# A minibinder against the hydrogenase protein HupG

Target, hydrogenase expression/formation protein HupG from Alphaproteobacteria (possibly a single domain): MPSALVRALNERAHLPVVDETNIDAFLAPAAGEPDNAVLFFTGDPAQRPEADDVAVVLPELMQVFRGRLRGAVVRRATEDKLKARFNVVVMPSLVVTRRDQPVGVLGKIRDWSEYVEKISAWLSPDVPVMVSSGGPKVEITHAGKEIAR

Starting binder, 75 residues: SREMARTFLRITREAEEKLEKASPSEKLKIVAEALEEFEEAFRYFEKKNPGESRDVKIQYEIFRKYFLEFIIDHL

Here is the predicted structure of the unmutated complex.
């Protein structure tokens, strides 16, 4: 069961909850929506203090990147099915995507400047998508730039 | 940082526990004491991390904002 802080992301900050049935629809931007999203993988309830740290910071990040970034919380029960696709090794993690492809992952709690600097960089359309380590082969099709991580 | 976030959330949870048991006359004192704890923790982390004072202050402000918004429902 998610903590009150994680539930508040959906209930008060209005971030959708995604699972394997709706995540592709969420990642596909509607007309006028930005290409980039952030997915919050919360992790095991026994690790609640670390997930709660990220849950407090995430709404502030959504304000900083308003208009450039859409956010969602991954339903805990499906995180293991999705983690390899998004290169999630540790939880909690924030994964920044461009459409349905990850472009960067921030594991555990980070300092504020690291969140802002890394996410700002990953919103550039020139950033290559990440190669998935545990899913289908992913072609790197962007203009020859290497994945930053 | 992880240590800072955990400290601020601990202060918040401890204040919540006190507020749940408090009479109305006790609530403002509980909030004031929690805010004092927030400032003491901020000063500690500011000294511990002198090259990162901007990040320390921003994180303090984020968690303090969360605390104040949270306790409005308990007053």

The site combined two helical stretches of the target with the region around K108 to S113. Target L5, V56, V57, I109 and W112 offered nonpolar surface, amid the acidic E50, D52, D53, E60 and D111 and the basic R12 and K108. The binder met it mainly with its first and third helices. Nothing here was measured: every structure and outcome is a prediction.

Each trial edited the binder and was compared with the working design, the best up to that point.

Trial 1. The edit F63->E left the ranking about level and was not kept. In the third helix, phenylalanine had packed against target V56 and V57, whereas glutamate only grazed V56. Trading a ring for a charge beside nonpolar surface is usually costly, and the contacts do not explain the tolerance.

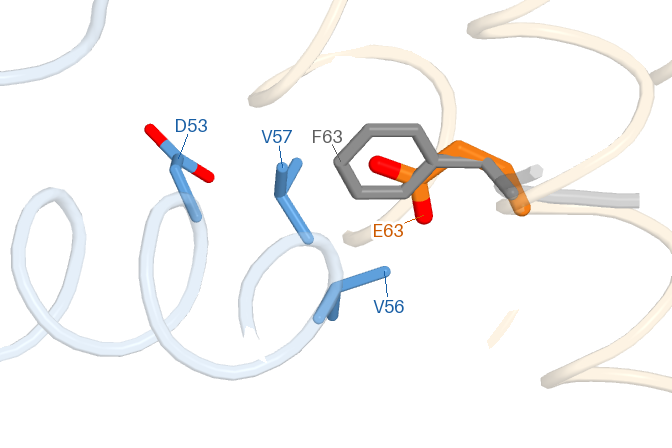
Binder F63->E beside target D53, V56 and V57, with the old side chain gray, the new one orange and target residues blue. Only one of the repeated predictions is pictured each time, with dashes for its possible hydrogen bonds; the discussion ignores those that don't recur across predictions.

Trial 2. With Y66->F and H74->Y, both in the third helix, the binder ranked higher and became the working design. Either ring at position 66 lay against target L5 and V56, while neither residue at 74 made a steady contact. Shedding a hydroxyl may have suited that nonpolar patch, but the two edits were never separated.

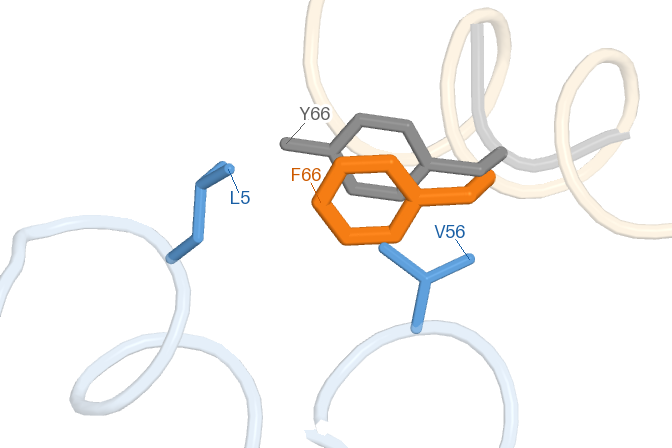
Binder Y66->F with target L5 and V56.

Trial 3. After I62->F, predicted affinity fell sharply. Isoleucine had rested against target E60 and W112 from the third helix, and the variant had no reliable placement on the target. The rigid ring was probably too large or wrongly shaped for that space.

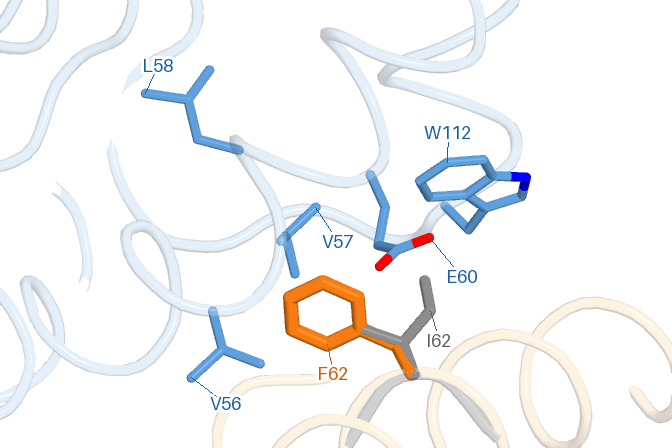
Binder I62->F, overlaid on the earlier pose, with target V56, V57, L58, E60 and W112.

Trial 4. The pair R6->N and F70->E ranked far lower. Binder R6, in the first helix, had touched target P49, and F70, in the third, had covered target L5. No dependable complex emerged. A carboxylate is a poor partner for leucine, though the shortening at position 6 may also have mattered.

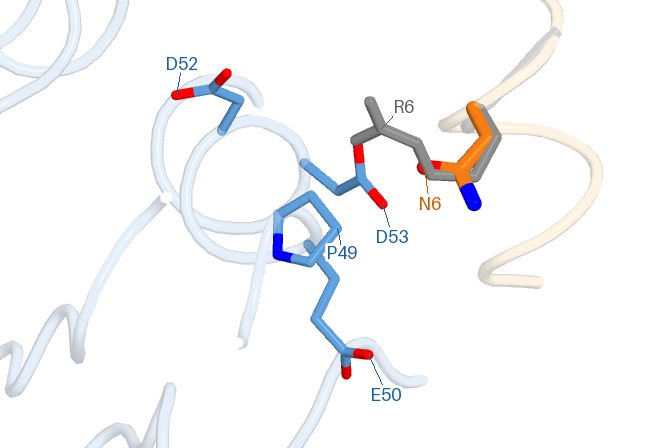
Binder R6->N, overlaid on the earlier pose, with target P49, E50, D52 and D53.

Trial 5. S1->E together with I58->T lowered predicted affinity and left the pose uncertain. The terminal serine had hydrogen-bonded to target D111, and I58, in the third helix, had leaned on target W112. Glutamate might have been repelled by the aspartate, and threonine offered the indole less hydrocarbon. Either could account for the decline.

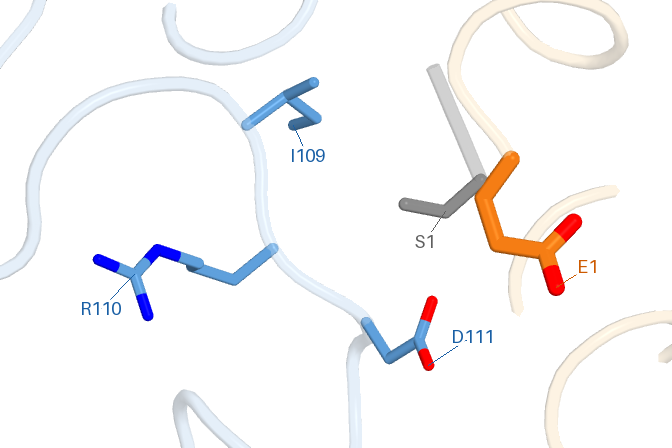
Binder S1->E near target I109, R110 and D111.

Trial 6. A binder carrying R13->P and I58->Y ranked much lower, with no convincing binding geometry. The edits removed a salt bridge from the first helix to target D52 and the isoleucine that met target W112. Proline tends to break helices and tyrosine needs more room, so both were plausible causes.

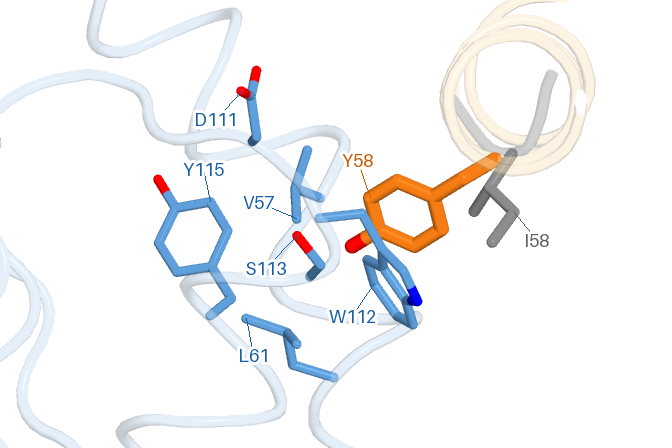
Binder I58->Y, overlaid on the earlier pose, with target V57, L61, D111, W112, S113 and Y115.

Trial 7. I62->T brought a large fall in predicted affinity. The packing against target E60 and W112 gave way to an unsettled pose. Threonine branches at the beta carbon as isoleucine does, but is smaller and bears a hydroxyl, suggesting that the position needed nonpolar character as well as shape.

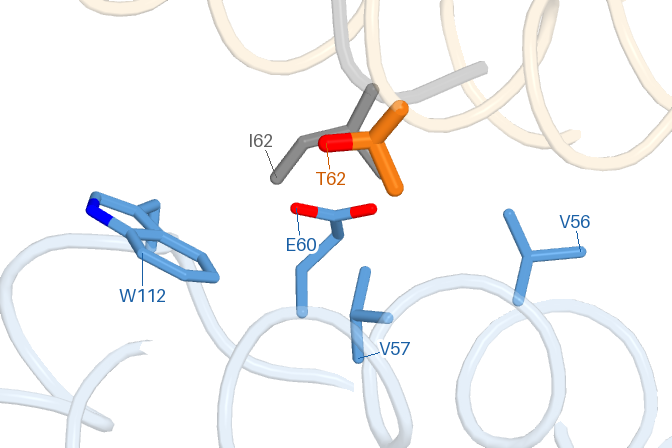
Binder I62->T with target V56, V57, E60 and W112.

Trial 8. Predicted affinity rose with L9->M, which entered the working design. From the first helix, leucine had touched target L5, D52 and D53. Methionine kept L5 and exchanged the aspartates for V56. Its flexible, unbranched chain apparently reached a surface better matched to a nonpolar group.

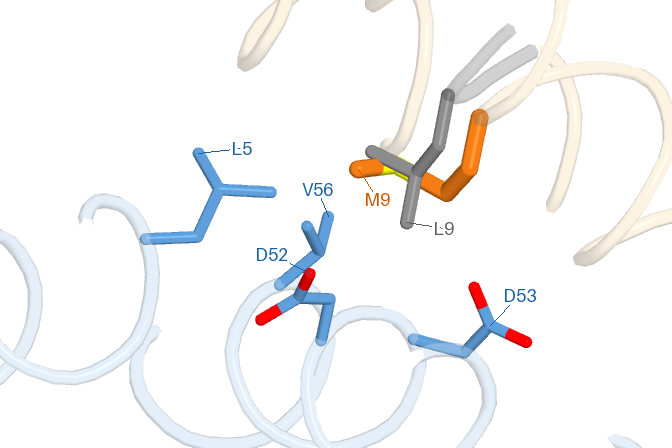
Binder L9->M among target L5, D52, D53 and V56.

Trial 9. Combining F63->M with F66->L sent the binder far down the ranking, without a trustworthy pose. Binder F63 had covered target D53, V56 and V57, and F66 had covered target L5 and V56. The replacements were nonpolar but lacked broad, flat faces. The earlier tolerance at position 63 cast suspicion on 66, without settling the matter.

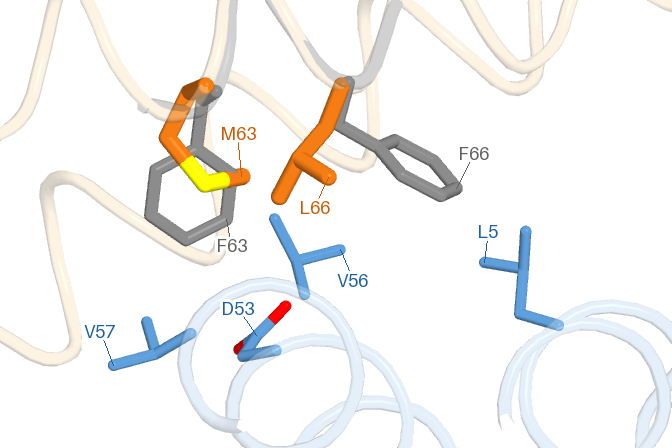
Binder F63->M and F66->L, overlaid on the earlier pose, with target L5, D53, V56 and V57.

Trial 10. On its own, D55->Y cut predicted affinity steeply, and the binder could no longer be placed with confidence. This third-helix aspartate had hydrogen-bonded to both the backbone and the side chain of target S113. Those short-range bonds seemingly outweighed its nearness to the like-charged target D111, and a bulky tyrosine was unlikely to reproduce them.

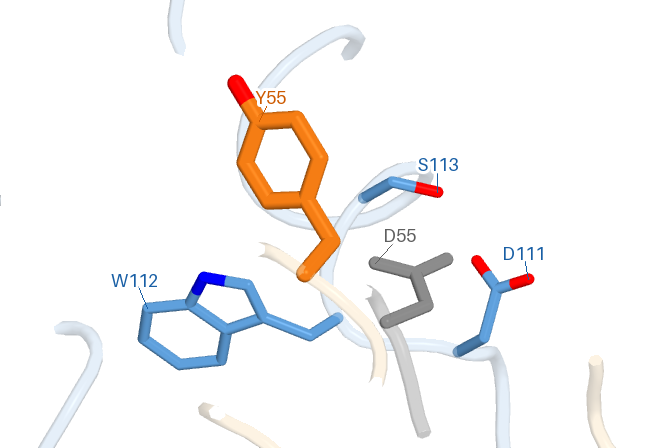
Binder D55->Y with target D111, W112 and S113.

Trial 11. D73->S made little difference to the ranking, and the aspartate stayed. Near the end of the third helix, it had formed a salt bridge with target R12, whereas serine found no lasting partner. That ion pair probably contributed little, as is common where water competes for the charges.

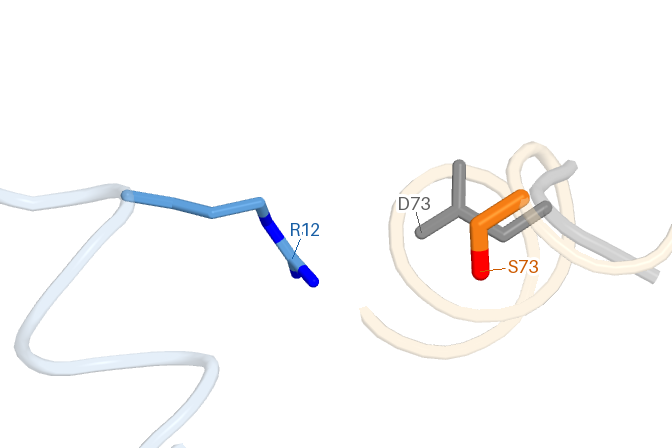
Binder D73->S with target R12.

Trial 12. E16->D and Q59->M together ranked far higher, and both were carried forward. Neither acid at position 16, in the first helix, held a steady contact. In the third helix, glutamine had merely brushed target R110, D111 and W112, but methionine packed against V57 and W112. Binder S1 also gained a hydrogen bond and packing with target D111. Filling a nonpolar space with methionine was the likeliest explanation, although that edit was not tested alone.

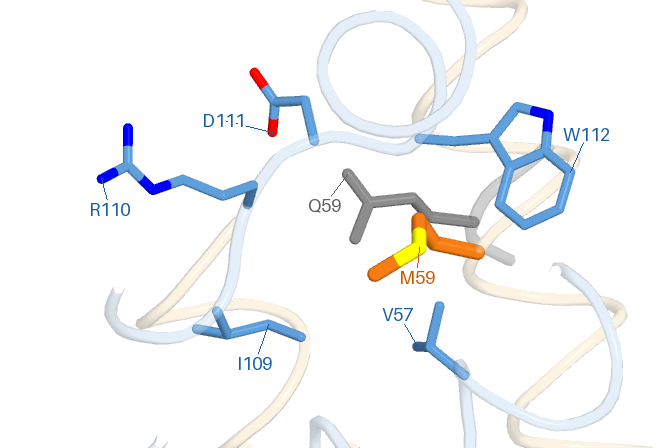
Binder Q59->M with target V57, I109, R110, D111 and W112.

Trial 13. With M9->K and I62->H, predicted affinity fell a long way and no clear pose remained. Binder M9 had contacted target V56, and I62 had contacted target V56, E60 and W112. Both edits put polar groups against the same valine, which presumably suited neither.

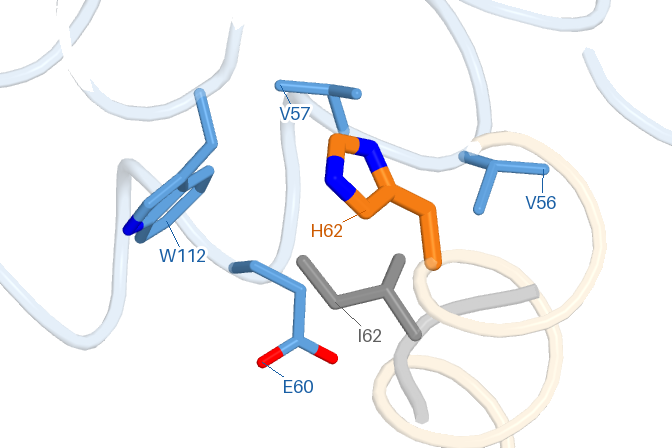
Binder I62->H with target V56, V57, E60 and W112.

Trial 14. The F66->R variant ranked much lower. Arginine kept target V56, reached P59 and formed a salt bridge with E60, but gave up the ring's contact with L5. Elsewhere, binder F70 picked up target L5, while binder E69 lost its salt bridge to target R12 and binder K65 no longer lay near that like charge. The new ion pair apparently could not replace an aromatic face on the nonpolar patch.

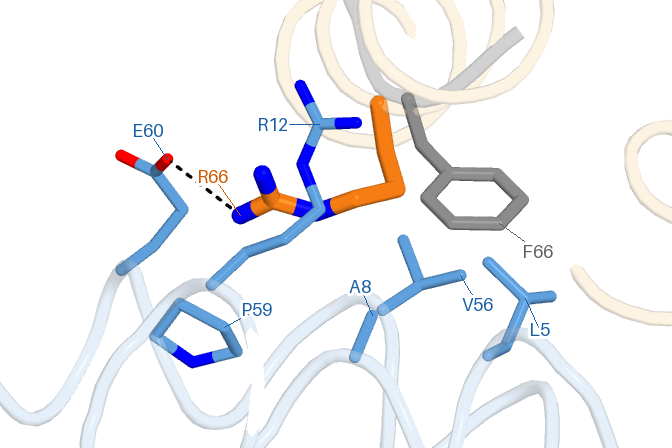
Binder F66->R with target L5, A8, R12, V56, P59 and E60.

Trial 15. D73->E raised predicted affinity and was adopted. By this stage the aspartate had no steady partner. Glutamate, longer by a methylene, packed on target A4 and formed a salt bridge with target R7. Binder T12 and R13 also came against target L5, binder D16 hydrogen-bonded to target S3, and binder K65 was no longer close to target R12. The extra reach may have helped seat both helices on the target's N-terminal end.

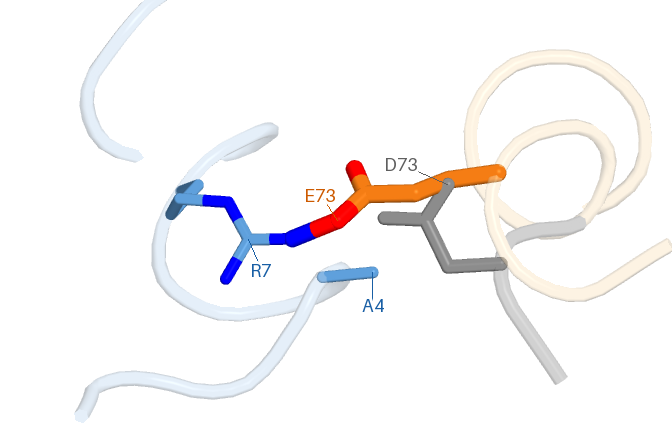
Binder D73->E with target A4 and R7.

Trial 16. R2->W paired with I62->L ranked far lower. At the start of the first helix, arginine had packed on target E50 and I109 and formed a salt bridge with E50, whereas tryptophan retained only I109. Leucine at 62 kept target E60 and W112 but lost V56 and V57, perhaps because it branches farther from the backbone. Binder T12 and R13 let go of target L5, and binder D16 of target S3. The cost could not be assigned to either edit.

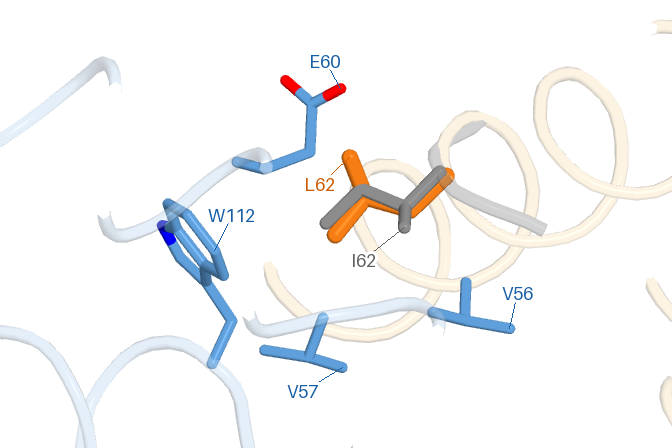
Binder I62->L with target V56, V57, E60 and W112.

Trial 17. R2->L alone produced a steep fall in predicted affinity. Leucine made no stable contact, forfeiting both the salt bridge to target E50 and the packing on I109. Binder T12 and D16 also lost their hold on the target's N-terminal end. Arginine's length and charge appeared to help position the whole helix, despite the nearby positive charge of target K108.

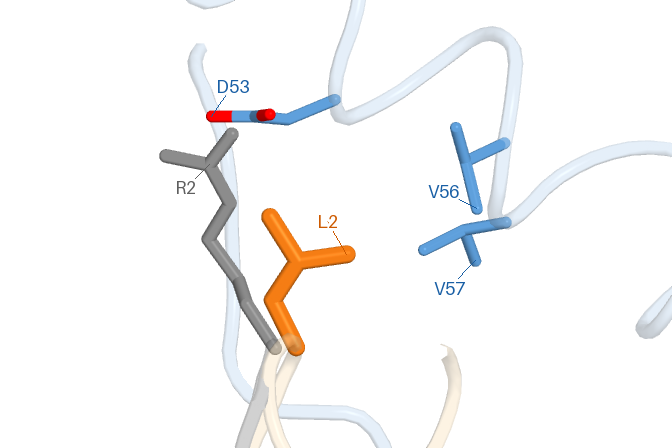
Binder R2->L, with the old binder overlaid on the new pose and target D53, V56 and V57 drawn.

Trial 18. Predicted affinity fell with F63->Y. Tyrosine still packed on target D53 and V56 and added a hydrogen bond to D53, but lost V57. Binder M59 also parted from target I109, and binder I62 from target V57. Since glutamate had been tolerated here in an earlier design, polarity alone was an unlikely cause. The enlarged ring may instead have disturbed its neighbours' packing.

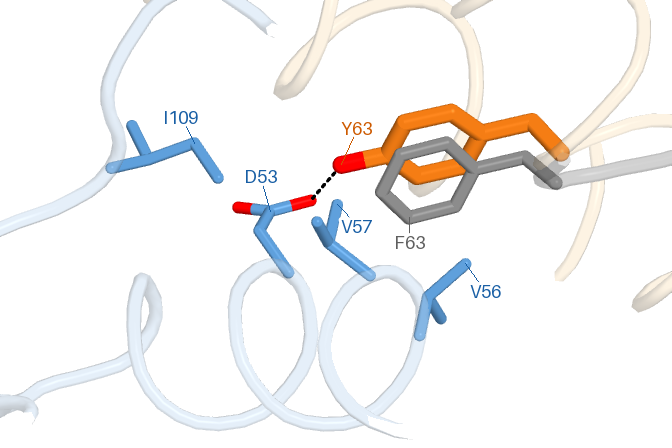
Binder F63->Y with target D53, V56, V57 and I109.

Trial 19. E52->R with I62->V ranked about the same, so the working design stood. In the loop before the third helix, arginine turned a like-charge approach to target D111 into a salt bridge. Valine kept target V56, V57 and E60 but lost W112. Binder K65 gained packing on target E60, and binder E69 moved near that same acid. A gain and a loss may have cancelled, or both edits may have been nearly neutral.

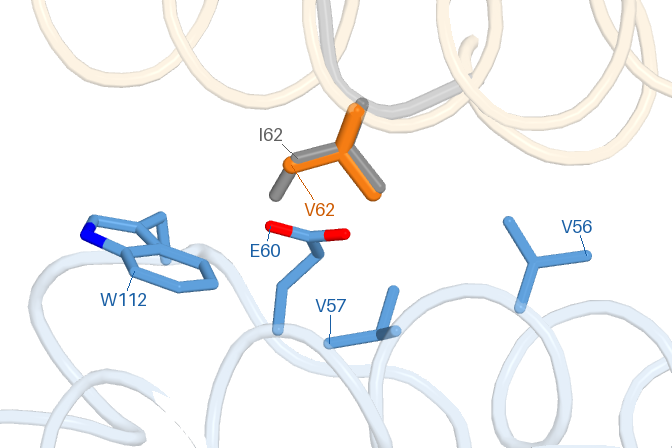
Binder I62->V with target V56, V57, E60 and W112.

The best design overall came from trial 15 and carried L9->M, E16->D, Q59->M, Y66->F, D73->E and H74->Y. It ranked far higher than the starting binder, with a confidently predicted interface.

Final binder: SREMARTFMRITREADEKLEKASPSEKLKIVAEALEEFEEAFRYFEKKNPGESRDVKIMYEIFRKFFLEFIIEYL

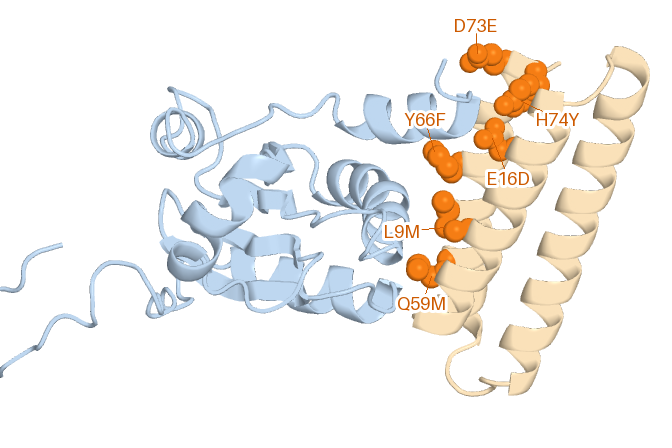
The final complex, with the target pale blue, the binder pale orange and side chains that differ from the start shown as orange spheres.

For this target, the predictions favored a nonpolar centre with well-placed polar groups around it. Binder M9, M59, I62 and F63 covered the surface formed by target V56, V57, I109 and W112, with I58 also on the tryptophan. Binder F66 and F70 lay on target L5 and A8. Methionine suited position 9 and probably 59, and phenylalanine suited 66. Position 62 appeared to want a nonpolar, beta-branched side chain, with valine tolerated only as tested alongside another edit. Position 63 accepted glutamate early on, but later fared worse with tyrosine.

Around that centre, the predictions favored binder R2 against target E50, a small hydrogen-bonding D55 against target S113, and an acid at 73 long enough to reach target R7. They argued against a large ring or polar group at 62, arginine at 66, and nonpolar or aromatic replacements for R2 and D55. A new salt bridge or hydrogen bond did not raise predicted affinity when it came with lost packing in the centre.